# Reading a nanobody interface on a Shewanella methyltransferase

The target is a class I SAM-dependent methyltransferase from Shewanella, possibly one domain of a larger protein, and the binder is a nanobody. Every structure and binding effect here is computed, and none is measured.

Target sequence: MTLPHSALLSRFETVLSNDSESCVLDLACGTGRNGRWFLQRGHRVSFLDIHTASLEAEFATNPNATIIRQDLESGEVNCLGSFDLVLVFNYLHRPLWPLIKQTVKPGGILVYQTFTWQQAKLGRPSNPAFLLEENELTTVFAGWHQLYYGEEVPEPITGNGAFKAGIICRKPME

Starting nanobody: DVQLVESGGGLVQPGGSLRLSCAASESILSIGLLAWYRQGPGEQRELVAVIFRYGYIEYADSVKGRFTISRDNAKNMVYLLMSNLRPEDTAVYYCNRGPNGPWGQGTQVTVSS

Folding the sequences together gives this model.
Amino acid sequence: MTLPHSALLSRFETVLSNDSESCVLDLACGTGRNGRWFLQRGHRVSFLDIHTASLEAEFATNPNATIIRQDLESGEVNCLGSFDLVLVFNYLHRPLWPLIKQTVKPGGILVYQTFTWQQAKLGRPSNPAFLLEENELTTVFAGWHQLYYGEEVPEPITGNGAFKAGIICRKPME
Amino acid sequence: DVQLVESGGGLVQPGGSLRLSCAASESILSIGLLAWYRQGPGEQRELVAVIFRYGYIEYADSVKGRFTISRDNAKNMVYLLMSNLRPEDTAVYYCNRGPNGPWGQGTQVTVSS
Repeated sequence: MTLPHSALLSRFETVLSNDSESCVLDLACGTGRNGRWFLQRGHRVSFLDIHTASLEAEFATNPNATIIRQDLESGEVNCLGSFDLVLVFNYLHRPLWPLIKQTVKPGGILVYQTFTWQQAKLGRPSNPAFLLEENELTTVFAGWHQLYYGEEVPEPITGNGAFKAGIICRKPME
Repeated sequence: DVQLVESGGGLVQPGGSLRLSCAASESILSIGLLAWYRQGPGEQRELVAVIFRYGYIEYADSVKGRFTISRDNAKNMVYLLMSNLRPEDTAVYYCNRGPNGPWGQGTQVTVSS
């Protein structure tokens, strides 16, 4: 059973998937659950992760899929290409902020969602290096046009879900 | 409510140096990231430098190599050391916890011969 795509994608479908000619990067994508959502809508998608075995098993024969094996934390990554839409989910490596910004085309869109500092109470992830600080996404992308900012919390009764913050923003044309 | 007070601005010649200070009313480790912004005459406010709780630092391209952000946790202070100043660095400088208000009065830096 594959993991479902983020609800954030379907919630903002008309903004994110209004042109199937848009090229998408699913950065640090794991099994590619979010990039899959775009493939199903006719987009070309690049799936980038250090572990690519599951991506190869599912997507290797898809003509719209490109699989990129890359260690983003090696310190030797200077360019990832240029994309109309960049997805980053459940991944935080702060030295990568400049490269993430560079990878979005002028006028392109970034969708970024990952765990906040509050998630440490729930155990995983608990390392502060992997947890967003208060105001971090809005500060990092302050010069971009914000289409969405929101925070998620676990459901009070079931405990389902996680503490996350998410942003959808458009890179200035300049 | 965390209060942040900027100081250390002044008039300086091109090529000069200046250190700005941001005094926090609470422990800077408990309030998370702190950032310096600036607003020049007729311009939008822009991020200059940010320091995260865990020590990661990011600079605007226009100031890389010339400005250094640092902090003193014991004094609840964040600093911006500005070197090799240029006329285009003339602005009111603010420190804040994010890109949205409230904003303090800021501290004026004027780079002029």

Numbering runs sequentially along each chain and follows no antibody scheme.

The nanobody starts on an acidic stretch of the target, Glu133 to Glu136, and the surface around it. In CDR1, Leu33 hydrogen-bonds to target Glu133 through its backbone and rests against Glu136 and Thr139. In CDR2, Phe52 lies on Glu133 and Glu136, Arg53 makes a backbone hydrogen bond to Glu133, Tyr54 meets Pro128, and Tyr56 sits on Arg94 and Pro95. In CDR3, Arg97 forms a salt bridge with Glu134, while Pro99 covers Thr138, Thr139 and Ala142.

Each candidate is made from, and compared with, the best design so far, called the parent sequence.

## 1. G32D/E58Q

The predicted effect of G32D/E58Q is much weaker binding. Binder Gly32 originally grazes target Glu133, and binder Glu58 brushes Trp97, Pro98 and Lys101. The candidate has no reliable modelled position. Aspartate could repel Glu133, but the two swaps cannot be separated.

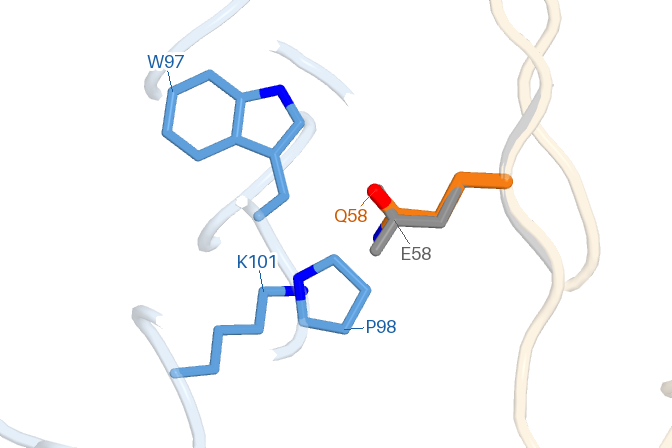
E58Q, overlaid on the parent's pose near Trp97, Pro98 and Lys101, with the old side chain gray, the new one orange and target residues blue. These views use one predicted model apiece and draw its polar contacts as dashes; the text goes by what most predictions agree on, which may be fewer bonds.

## 2. F52R/R97Q

The predicted interaction suffers badly with F52R/R97Q, and no convincing complex emerges. Arginine might seem suited to target Glu133 and Glu136, but it replaces the flat ring lying against them. Glutamine, meanwhile, lacks the charge for the salt bridge to Glu134. Either loss could matter.

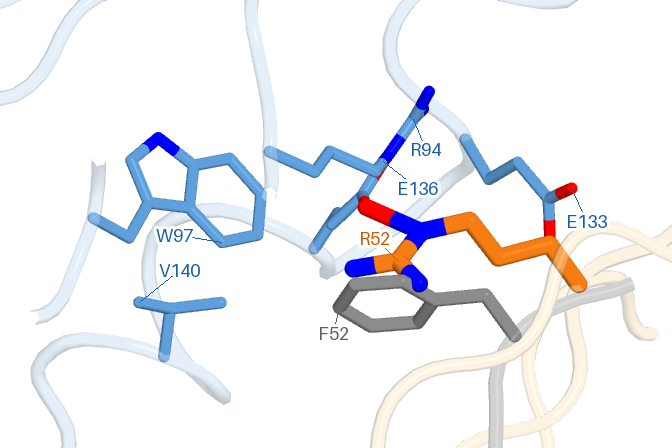
F52R with target Arg94, Trp97, Glu133, Glu136 and Val140.

## 3. L33A/R53S

With L33A/R53S, the nanobody is predicted to bind far less avidly. Both original residues hydrogen-bond to target Glu133 through backbone atoms, which the swaps retain, yet the placement becomes uncertain. Perhaps those bonds need support from leucine's packing or arginine's positive charge.

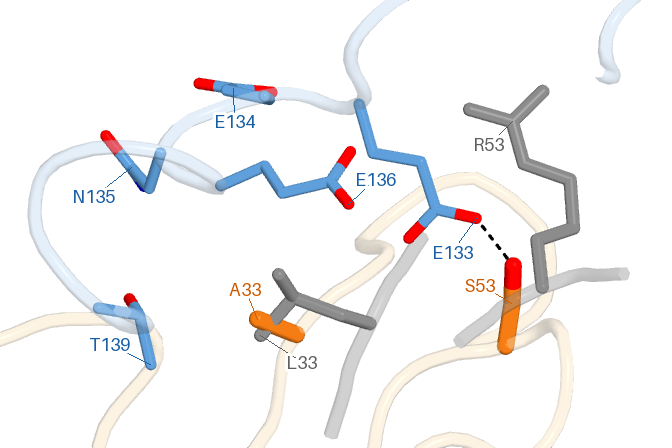
L33A/R53S beside target Glu133 to Glu136 and Thr139.

## 4. F52Y/R53E

Predicted affinity for F52Y/R53E is far below that of the parent sequence, with no dependable pose. Tyrosine adds a hydroxyl to the ring on target Glu133 and Glu136, while glutamate reverses a charge beside Glu133. Repulsion is plausible, though the hydroxyl may also fit poorly.

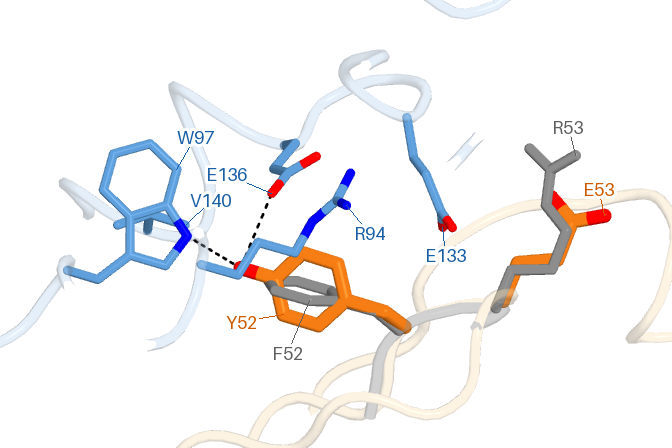
F52Y/R53E with target Arg94, Trp97, Glu133, Glu136 and Val140.

## 5. G32Y

G32Y is expected to weaken binding sharply. A large ring replaces a glycine that only skims target Glu133, and the nanobody no longer settles in a clear position. The spot may lack room, or the loop may need a backbone shape that glycine adopts easily.

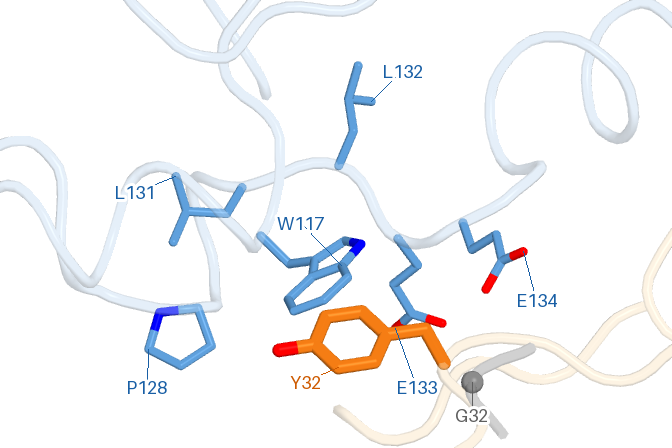
G32Y, overlaid on the parent's pose near target Trp117, Pro128 and Leu131 to Glu134.

## 6. G32R

The modelled interaction suffers heavily with G32R. A positive charge looks attractive beside target Glu133, yet no trustworthy pose results. Since tyrosine fares similarly, losing glycine seems to matter more than the replacement's charge.

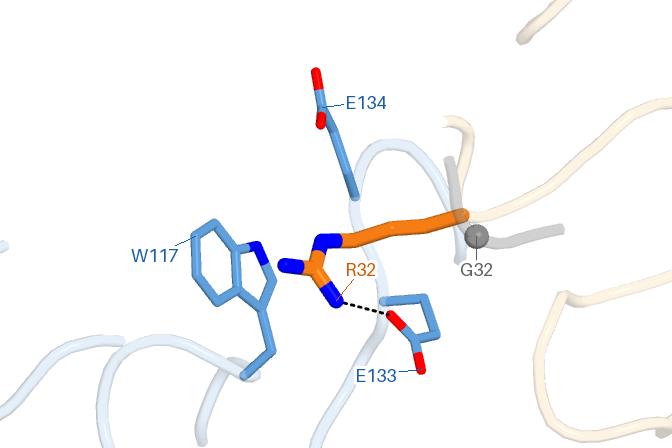
G32R near target Trp117, Glu133 and Glu134.

## 7. G98L

With G98L, the nanobody is predicted to hold the target much less tightly. Binder Gly98 makes glancing contact with target Asn135 and Thr139, and leucine leaves the docking unresolved. Its bulk may displace the neighbouring Arg97 and Pro99.

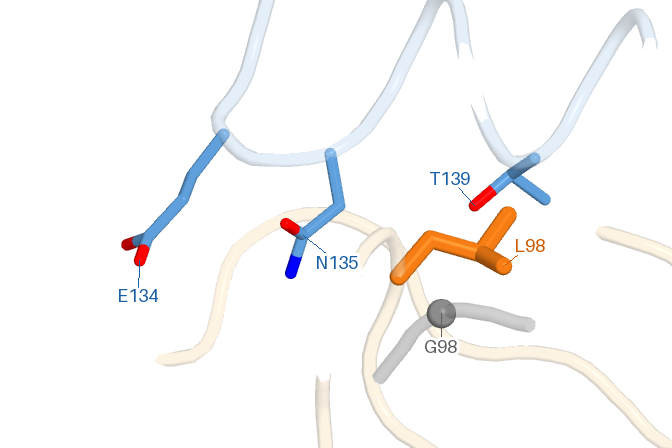
G98L, overlaid on the parent's pose near target Glu134, Asn135 and Thr139.

## 8. L33Q/Y56E

L33Q/Y56E has far lower computed affinity than the parent sequence. Polar side chains replace the leucine on target Glu136 and Thr139 and the ring on Arg94 and Pro95. Glutamate could in principle pair with Arg94, but no credible arrangement appears. Lost packing at either site may be responsible.

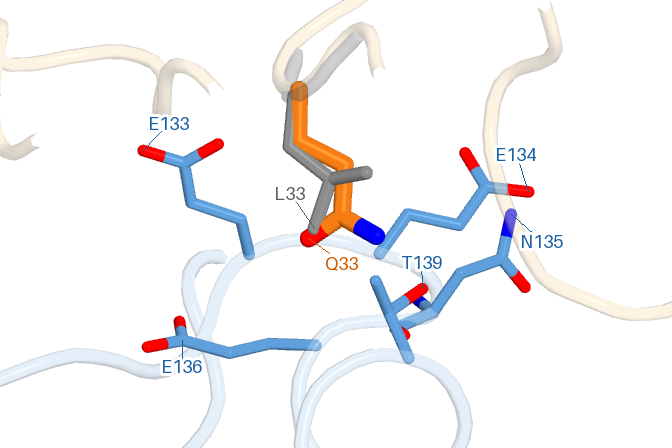
L33Q, overlaid on the parent's pose beside target Glu133 to Glu136 and Thr139.

## 9. G32R/F52R

The expected result of G32R/F52R is a steep drop in binding. Arginines replace the glycine and ring next to target Glu133, and the binding geometry becomes indeterminate. G32R does this alone, so the candidate says little about position 52.

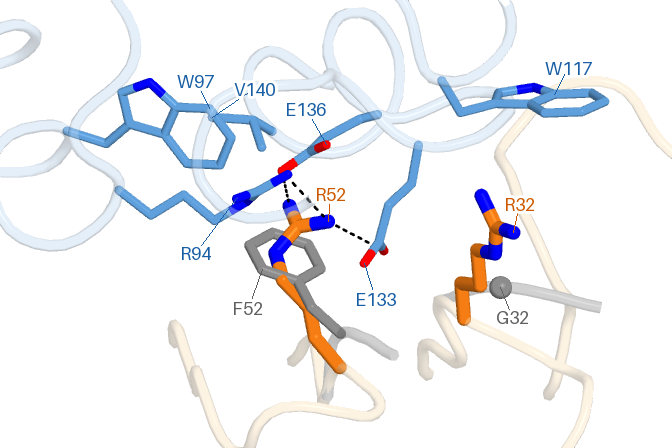
G32R/F52R with target Arg94, Trp97, Trp117, Glu133, Glu136 and Val140.

## 10. E58I/G98S

The predicted interaction benefits from E58I/G98S. Where binder Glu58 only brushed the surface, isoleucine packs against target Trp97, a natural partner for a hydrophobic side chain. Ser98 lightly touches Asn135, so this position can apparently take a small residue. The new packing is a plausible explanation, but neither swap is tested alone. Both enter the parent sequence.

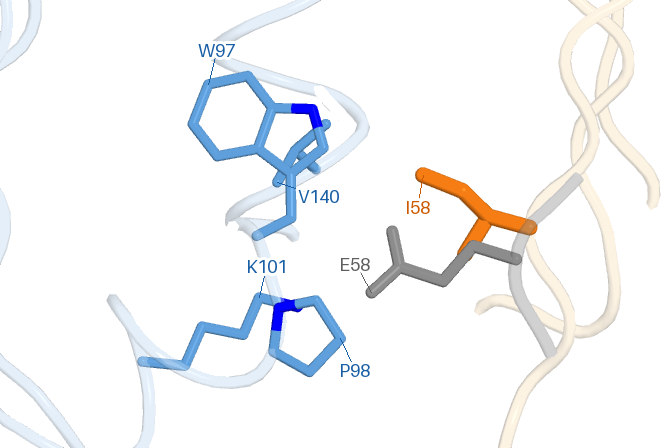
E58I with target Trp97, Pro98, Lys101 and Val140.

## 11. Y56R

With Y56R, the nanobody is expected to bind much less avidly. Tyrosine lies against target Arg94 and Pro95. Arginine still touches Arg94 and hydrogen-bonds to its backbone, but loses Pro95 and brings like charges together, which probably costs more than the bond returns. Binder Tyr54 also loses a backbone hydrogen bond it makes to Glu133 in the parent sequence.

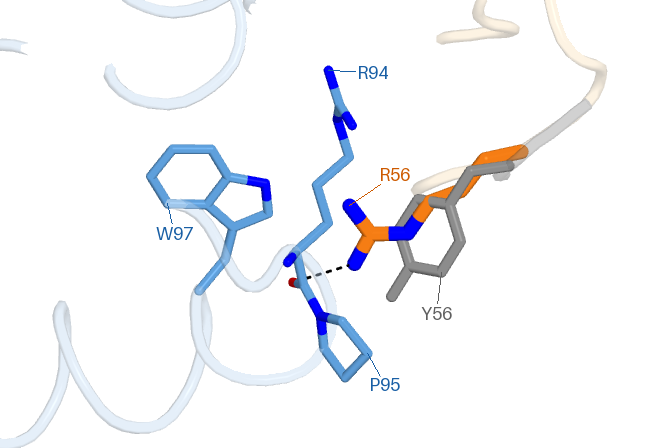
Y56R with target Arg94, Pro95 and Trp97.

## 12. L33N

Predicted affinity is far lower for L33N than for the parent sequence. Asparagine keeps the backbone hydrogen bond to target Glu133 and adds a bond to the backbone of Glu134, but gives up the packing on Glu136 and Thr139. Leucine's hydrophobic bulk seems worth more, which also fits the paired alanine and glutamine candidates.

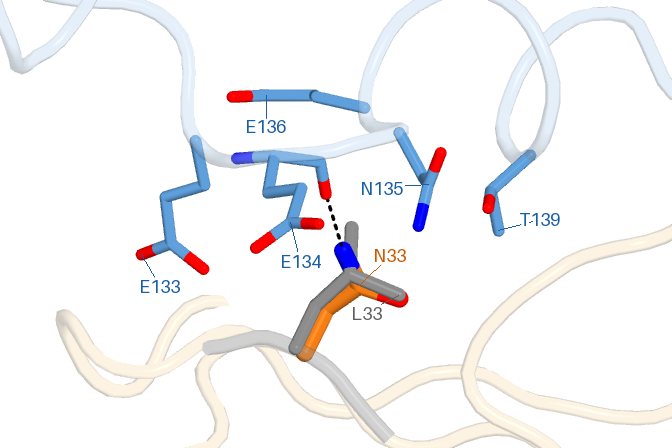
L33N beside target Glu133 to Glu136 and Thr139.

## 13. F52S/P99M

F52S/P99M is expected to make binding much weaker, and its placement is unreliable. Serine removes the ring from target Glu133 and Glu136, while flexible methionine replaces the compact proline on Thr138, Thr139 and Ala142. Their separate effects are unknown.

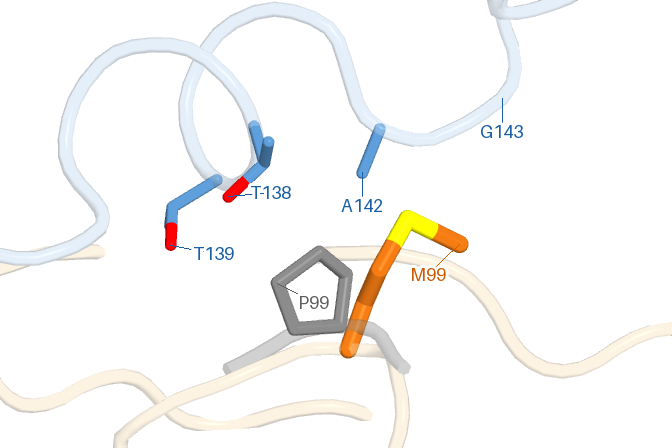
P99M near target Thr138, Thr139, Ala142 and Gly143.

## 14. V50G

The modelled interaction suffers with V50G, though less severely. Binder Val50 rests on target Thr139, whereas glycine keeps no steady contact. Removing the side chain probably leaves a gap beside threonine's methyl group and may loosen CDR2.

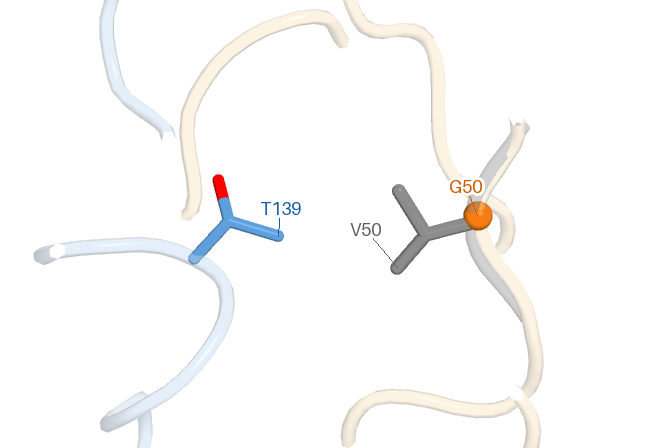
V50G beside target Thr139.

## 15. P99V

With P99V, the nanobody is predicted to bind about as before. Valine keeps proline's contacts with target Thr138 and Ala142 but drops Thr139. A compact nonpolar side chain appears sufficient here. With no clear gain, proline stays.

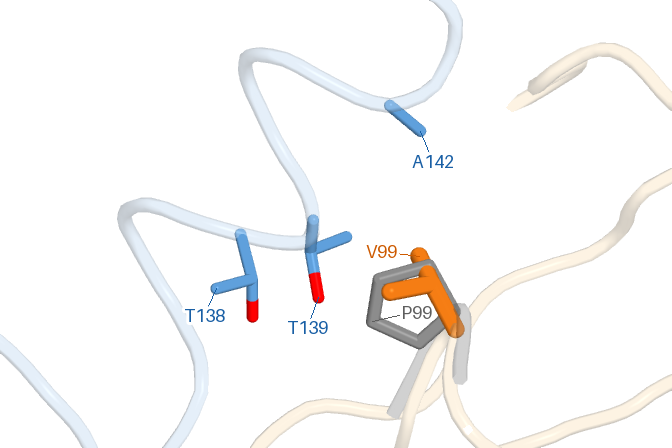
P99V with target Thr138, Thr139 and Ala142.

## 16. G32N

G32N falls far below the parent sequence in computed affinity. Even this modest, neutral side chain beside target Glu133 leaves the pose in doubt. Together with the aspartate, tyrosine and arginine results, it suggests a need for glycine's small size or backbone freedom.

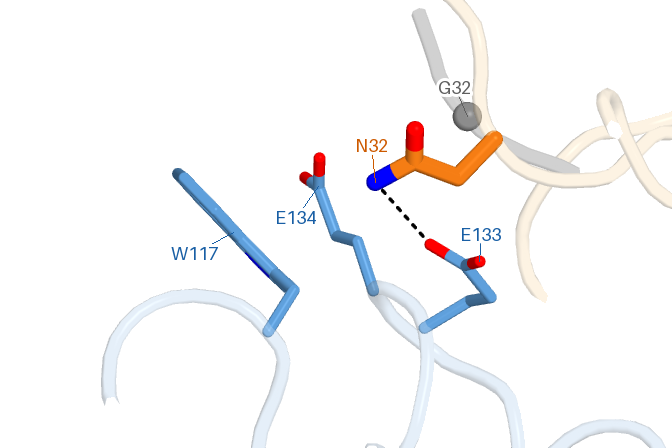
G32N near target Trp117, Glu133 and Glu134.

## 17. Y54L

The predicted effect of Y54L is stronger binding. Tyrosine touches target Pro128 and makes a backbone hydrogen bond to Glu133. Leucine gives up that bond but packs against both Pro128 and Ala129, perhaps fitting these small nonpolar loop residues more snugly. The swap joins the parent sequence.

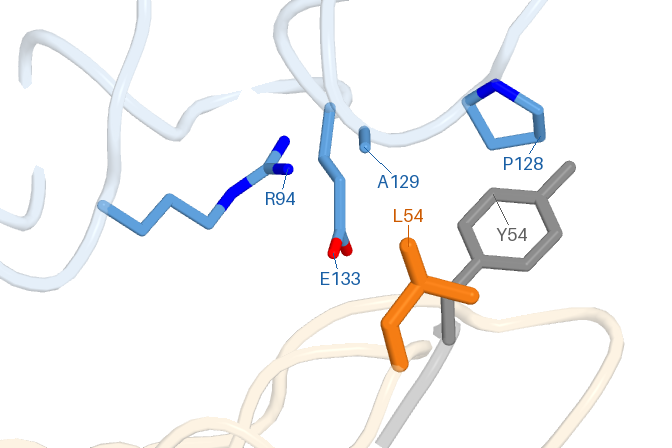
Y54L with target Arg94, Pro128, Ala129 and Glu133.

## 18. I58L

The predicted interaction benefits from I58L. Packing shifts from target Trp97 to Pro98 and Val140. The two side chains have the same size, so leucine's different branching probably suits this hydrophobic patch better. The swap is kept.

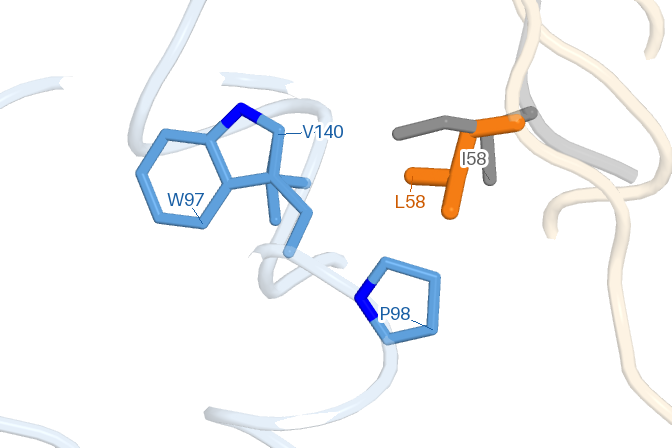
I58L with target Trp97, Pro98 and Val140.

## What the target asks of a binder

The best design carries Y54L/E58L/G98S relative to the start. It has a confidently modelled interface and is predicted to bind far better.

Final nanobody: DVQLVESGGGLVQPGGSLRLSCAASESILSIGLLAWYRQGPGEQRELVAVIFRLGYILYADSVKGRFTISRDNAKNMVYLLMSNLRPEDTAVYYCNRSPNGPWGQGTQVTVSS

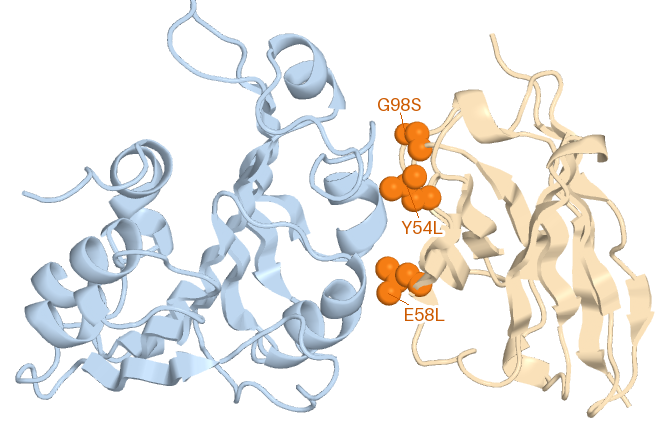
The final complex, with the target pale blue, the binder pale orange and side chains that differ from the start as orange spheres.

The predictions favor nonpolar packing around the target's acidic stretch. Single swaps support binder Leu33 against Glu136 and Thr139, Val50 against Thr139, Leu54 against Pro128 and Ala129, and Leu58 against Pro98 and Val140. They also favor Tyr56 over arginine beside Arg94 and Pro95, and accept either proline or valine at position 99.

Binder Phe52, Arg53 and Arg97 look worth keeping, though they are only ever changed in pairs of swaps. In the final model, Phe52 spans target Arg94, Trp97, Glu133, Glu136 and Val140. The backbones of Arg53 and Leu33 bond to Glu133, and Arg97 pairs with Glu134 and makes a backbone hydrogen bond to Asn135.

The predictions also favor glycine at binder position 32 and a small residue at 98. They argue against crowding those spots, placing positive charge next to target Arg94, or trading a well-packed side chain for an extra hydrogen bond.